# Shaping a nanobody against lactadherin

The target is the F5/8 type C domain of mouse lactadherin: CSEPLGLKNNTIPDSQMSASSSYKTWNLRAFGWYPHLGRLDNQGKINAWTAQSNSAKEWLQVDLGTQRQVTGIITQGARDFGHIQYVASYKVAHSDDGVQWTVYEEQGSSKVFQGNLDNNSHKKNIFEKPFMARYVRVLPVSWHNRITLRLELLGC

The starting nanobody, numbered sequentially along its chain, is: QLQLVESGGGLVQAGGSMRLSCAASGTDIVEAWGWHRQAPGKQRELVAKILDGITDYDDSVKGRFTISRDNTKNTVYLQMNSLKVEDTAVYYCAALLGLLSENLYWGQGTQVTVSS

The two are predicted to dock like this:
Amino acid sequence: CSEPLGLKNNTIPDSQMSASSSYKTWNLRAFGWYPHLGRLDNQGKINAWTAQSNSAKEWLQVDLGTQRQVTGIITQGARDFGHIQYVASYKVAHSDDGVQWTVYEEQGSSKVFQGNLDNNSHKKNIFEKPFMARYVRVLPVSWHNRITLRLELLGC
Amino acid sequence: QLQLVESGGGLVQAGGSMRLSCAASGTDIVEAWGWHRQAPGKQRELVAKILDGITDYDDSVKGRFTISRDNTKNTVYLQMNSLKVEDTAVYYCAALLGLLSENLYWGQGTQVTVSS
Repeated sequence: CSEPLGLKNNTIPDSQMSASSSYKTWNLRAFGWYPHLGRLDNQGKINAWTAQSNSAKEWLQVDLGTQRQVTGIITQGARDFGHIQYVASYKVAHSDDGVQWTVYEEQGSSKVFQGNLDNNSHKKNIFEKPFMARYVRVLPVSWHNRITLRLELLGC
Repeated sequence: QLQLVESGGGLVQAGGSMRLSCAASGTDIVEAWGWHRQAPGKQRELVAKILDGITDYDDSVKGRFTISRDNTKNTVYLQMNSLKVEDTAVYYCAALLGLLSENLYWGQGTQVTVSS
């Protein structure tokens, strides 16, 4: 199964999206690039999650509310008035309790997925080994300009 | 090449009013504007900022200063009322061409002097 799990259509509420940090333009709360903005195809001037810093320690987290089968992910970058930002590669981690995390592996090692190459195209990645989890984190590995992300999770 | 030109500064008595303007030359539309000031011997500080009609002010000027913009003229304004001697500073407009940009563009500054 490959159904959207509810980021784009807001079935997953804003309160269930969190991140390691969020960038705020001019340090203003009203101009924050918060995790709940990181929904696939979100529109607007501030339309995506952006991490405070460009570091591999940053993450975006989705709480699915209950354990769900997760079969894939679609990612997207963002444009900021002609400036393009996106996550170019990433790992995925998942958890049942939000405390103990498993990094998704294929062939015995952590899988680094190819992400985006521009600000707006969808990039779909299918998990060879679908997993059951309540919490999913995207762990950026490389990026263009800024760690900036919109996404949808796929599953059942 | 974004260039910012401030105007409207000068000498004013305490309690008076003054309106500053800053126009951007070039073809790029400025998305976020700020007014900063630098008093003698002090660091440059943010006074007011505006994005999409949302404004924010330093506490020292709240209720007395108003930032506004005219997108058709690519211009930002600072209306300064009830001026105090401590408002004396060089006032700089600042512009962001992108909300994630680290590049803040600055004007040349205009002197505002408030006399008692």

All structures and effects on binding here are computational predictions, not measurements.

## CDR2 and the target loop around L28 and F31

The first mutant changes D to W at position 56, in the binder's CDR2, and ranks about the same as the start. D56 only grazes target L28, and W56 finds no lasting partner. A large aromatic ring seems to add little without a surface to lie against. The start remains the running best.

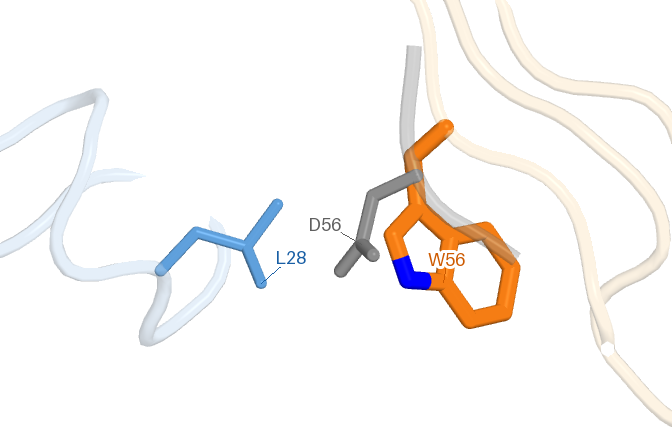
D to W at position 56 near target L28, with the old side chain gray, the new one orange and the target blue. Dashes in these pictures mark polar contacts in a single prediction; some don't hold up in repeat predictions, and the text doesn't count them.

The next mutant combines W to V at position 33, L to S at position 51 and I to W at position 54. It probably ranks worse and is set aside. Binder L51 lies against target F31 and I46, whereas the small, polar S51 reaches only F31. Binder W54 settles on target A30, and position 33 skims target W26 with either side chain.

Nearby, binder E31 loses its salt bridge to target K45 and approaches the like-charged target D80. Thinner packing and charge repulsion could both contribute, but no single mutation can be blamed.

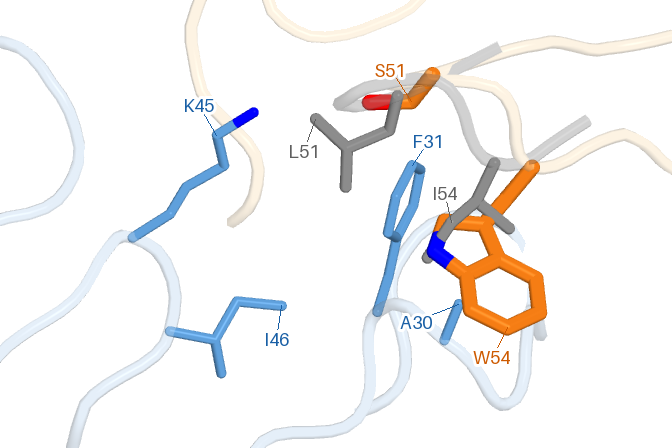
L to S at position 51 and I to W at position 54, with target A30, F31, K45 and I46.

## CDR3 and CDR2 around target T25 and W26

With L to K at position 96 and L to Y at position 99, predicted affinity rises, making this the running best. Binder K96 rests on target W26 as the leucine did, since lysine has a long hydrocarbon stem beneath its charge. Binder Y99 keeps the backbone hydrogen bonds to target T25 and D80 and the packing against T25, K45 and I46.

Binder L51 also gains contact with target T25, W26 and L28. This suggests a closer fit to that loop, though the two mutations share the credit.

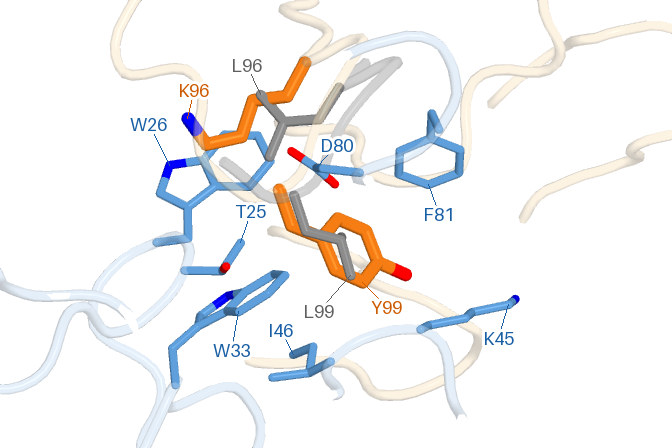
L to Y at position 99 and L to K at position 96, with target T25, W26, W33, K45, I46, D80 and F81.

Adding L to I at position 51 and D to E at position 52 is computed to be favorable, and both mutations carry forward. Binder I51 covers target W26, L28 and F31 but leaves T25. Binder E52, a carbon longer than aspartate, preserves the contact with target F31 and the salt bridge to K45. The chemistry hardly changes, so the gain may come from shape.

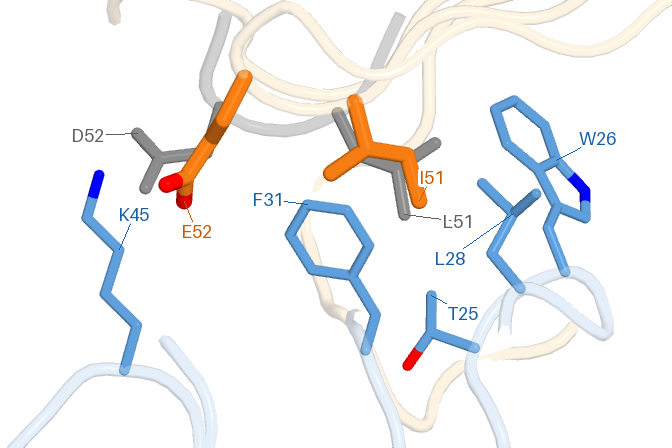
L to I at position 51 and D to E at position 52, with target T25, W26, L28, F31 and K45.

Changing K to Y at position 96 makes predicted affinity fall sharply. In the running best, K96 lies along target T25 and W26. With tyrosine, the nanobody cannot be placed reliably, so there are no new contacts to interpret. Both leucine and lysine fit here, which suggests that the site accepts an aliphatic chain more readily than a broad, rigid ring. K96 stays.

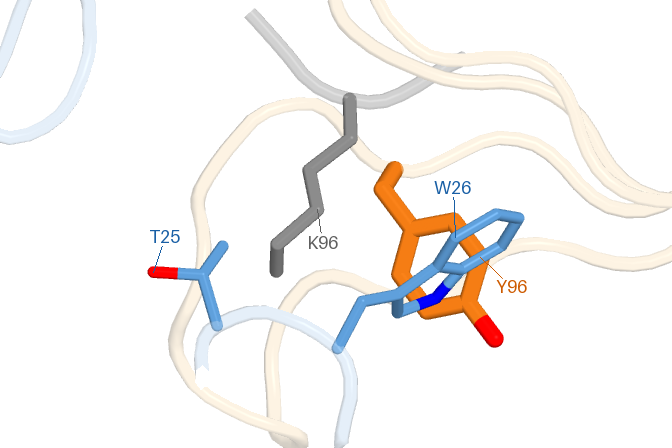
K to Y at position 96, with target T25 and W26.

## The middle of CDR3

The mutant with L to E at position 100 ranks far worse and is discarded. Binder L100 nestles among target Y23, W33, T50, D80 and Q85, with backbone hydrogen bonds to D80 and R146. The glutamate version yields no trustworthy binding geometry. A plausible reason is the cost of stripping water from a carboxylate and placing it among aromatic rings, next to the already negative target D80.

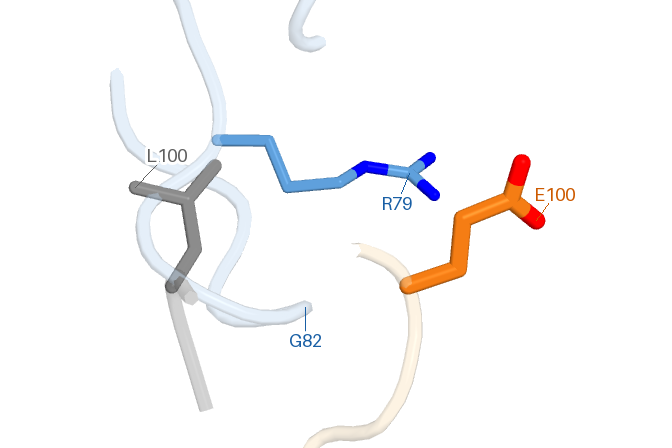
L to E at position 100, with the old binder overlaid on the new pose and target R79 and G82 drawn.

Pairing W to M at position 33 with Y to F at position 99 leaves predicted affinity about level. Binder M33, like the tryptophan, only brushes target W26. Binder F99 retains the backbone hydrogen bonds and the packing against target T25, W33, I46 and F81, but loses K45. Elsewhere, binder E31 gains packing with target K45, and binder E102 loses a hydrogen bond to target Y23. The tyrosine hydroxyl appears dispensable in this pairing, and the running best is unchanged.

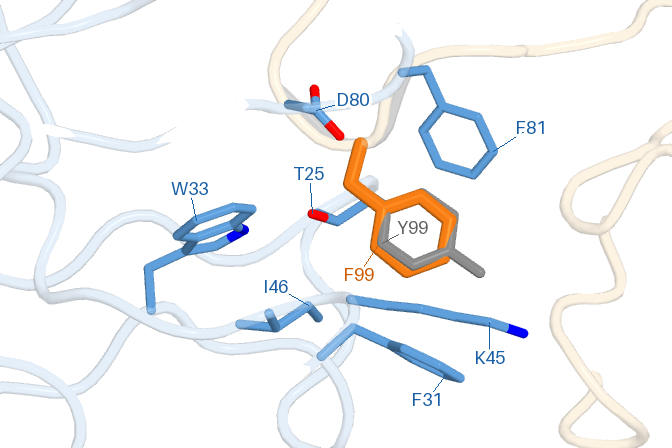
Y to F at position 99, with target T25, F31, W33, K45, I46, D80 and F81.

## CDR2 against target F31

Changing I to L at position 51 restores the original residue, and the mutant ranks lower. Leucine touches target T25, L28 and F31 but gives up W26. Binder D56, K96 and Y99 lose contact with target L28, T25 and F81, respectively, although binder D28 and L97 pick up F81.

Because E52 is still present, this comparison isolates position 51. Isoleucine branches closer to the backbone than leucine, and that shape may seat CDR2 better on this hydrophobic patch. I51 is retained.

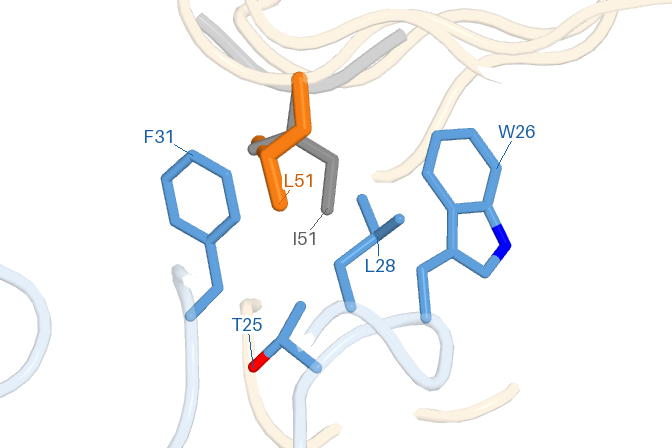
I to L at position 51, with target T25, W26, L28 and F31.

The mutation E to W at position 52 is computed to be roughly neutral. The tryptophan still meets target F31 and trades the salt bridge with target K45 for packing against that lysine. Either the new packing compensates or the salt bridge contributes little. The running best keeps E52.

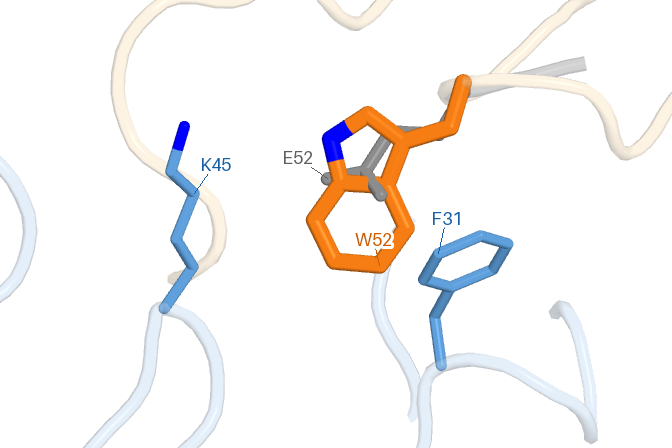
E to W at position 52, with target F31 and K45.

With I to V at position 54, predicted affinity rises slightly, and valine carries forward. Both side chains lean on target F31, so the contacts do not explain the gain. They show only that the smaller residue is enough to reach the ring.

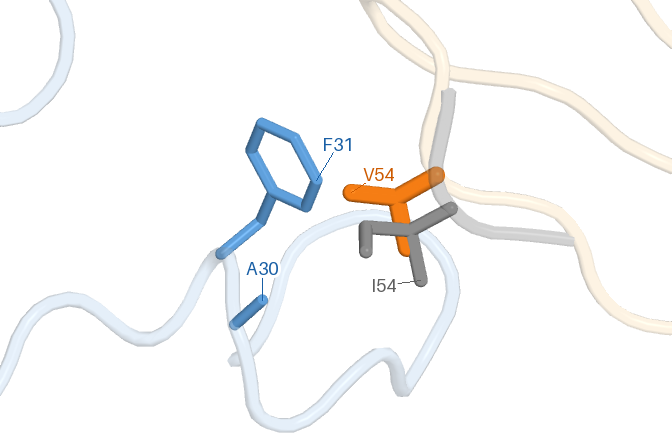
I to V at position 54, with target A30 and F31.

## The flank of CDR3, and CDR1 near target F81

The mutant with N to H at position 103 ranks slightly higher and becomes the running best. Neither residue makes a persistent contact with the target, leaving this small change unexplained.

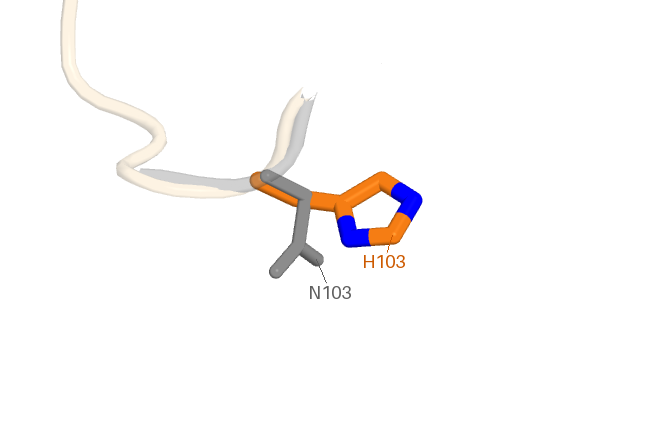
N to H at position 103, with no target residue near enough to draw.

The next mutant brings together I to Y at position 29, E to V at position 31 and G to S at position 53. It ranks slightly better, and all three mutations are kept. Binder Y29 reaches target F81, where I29 had no stable partner. Binder V31 also meets F81, giving up the glutamate's salt bridge to target K45. Position 53 stays clear of the target.

In CDR3, Y99 gains target W33 and leaves T25, while L100 loses its packing against target R146. Covering the phenyl ring of F81 may repay the lost charge pair, but the mutations are not tested separately.

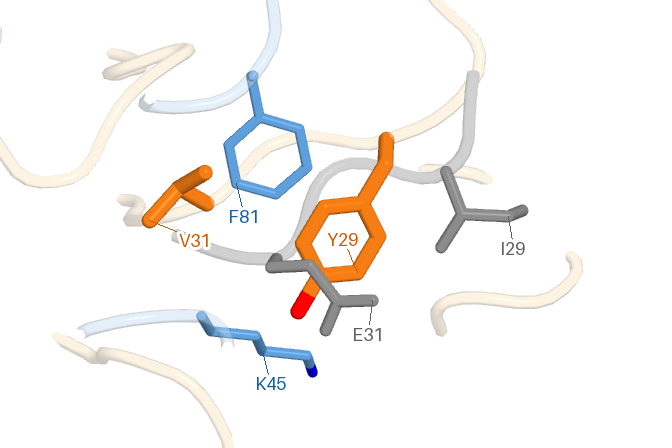
E to V at position 31 and I to Y at position 29, with target K45 and F81.

Combining V to A at position 31, I to V at position 51 and E to D at position 102 is computed to be slightly unfavorable, so the running best stands. Binder A31 still touches target F81, and D102 keeps the glutamate's hydrogen bond to target Y23 and salt bridge to target R146. Binder V51 loses target W26, while Y99 exchanges target F31 and W33 for T25.

The loss of W26 echoes the return to leucine at position 51. It is a reasonable suspect, although the other two mutations may contribute.

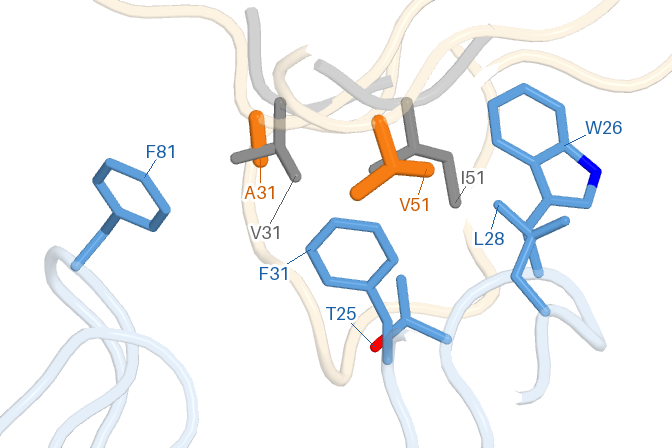
I to V at position 51 and V to A at position 31, with target T25, W26, L28, F31 and F81.

With D to S at position 28 and E to D at position 102, the ranking barely moves, and neither mutation is adopted. Binder position 28 has no lasting target contact in either form. Binder D102 holds the salt bridge to target R146 but loses the hydrogen bond to target Y23, while binder L100 regains packing against R146. That hydrogen bond therefore seems to be minor or easily offset.

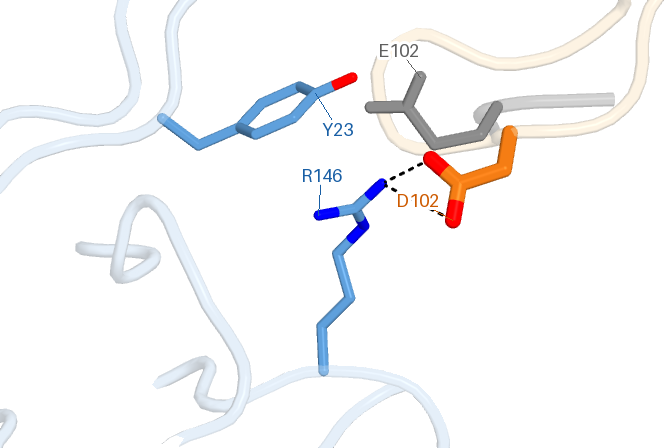
E to D at position 102, with target Y23 and R146.

## The interface as a whole

The best design overall is the mutant that introduces Y29, V31 and S53: QLQLVESGGGLVQAGGSMRLSCAASGTDYVVAWGWHRQAPGKQRELVAKIIESVTDYDDSVKGRFTISRDNTKNTVYLQMNSLKVEDTAVYYCAAKLGYLSEHLYWGQGTQVTVSS

It also carries I51, E52, V54, K96, Y99 and H103. It ranks far better than the start, and its interface is predicted with confidence.

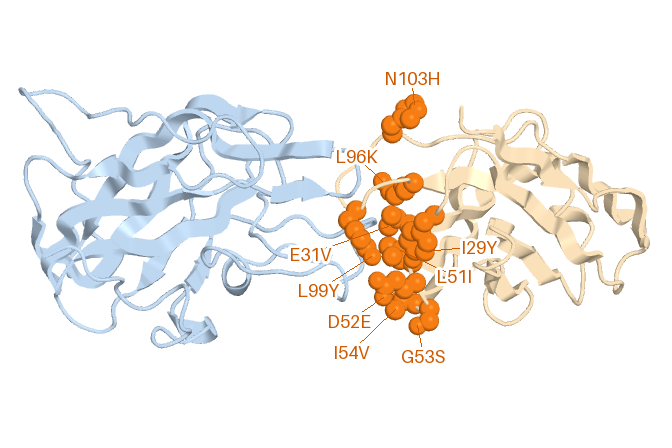
The final complex, with the target pale blue, the binder pale orange and side chains that differ from the start as orange spheres.

The predictions favor a binder anchored through CDR3. Position 100 suits a hydrophobic leucine among target Y23, W33 and T50. Position 99 accepts an aromatic ring, Y or F, against target I46 and F81. Together these positions make backbone hydrogen bonds to target T25, D80 and R146. At position 96, a chain with an aliphatic stem, such as lysine, fits along target W26.

In CDR2, the predictions prefer isoleucine at position 51, spanning target W26, L28 and F31, and slightly prefer valine at position 54. Nonpolar cover for target F81 from binder positions 29 and 31 accompanies a small further gain. Acidic residues at binder positions 52 and 102 pair with target K45 and R146, although tryptophan does about as well at 52.

The changes most clearly disfavored are a negative charge at position 100 and a bulky ring at position 96, each judged from one substitution. Leucine at position 51 also lowers predicted affinity, and smaller residues there are suspect, though they appear only alongside other mutations.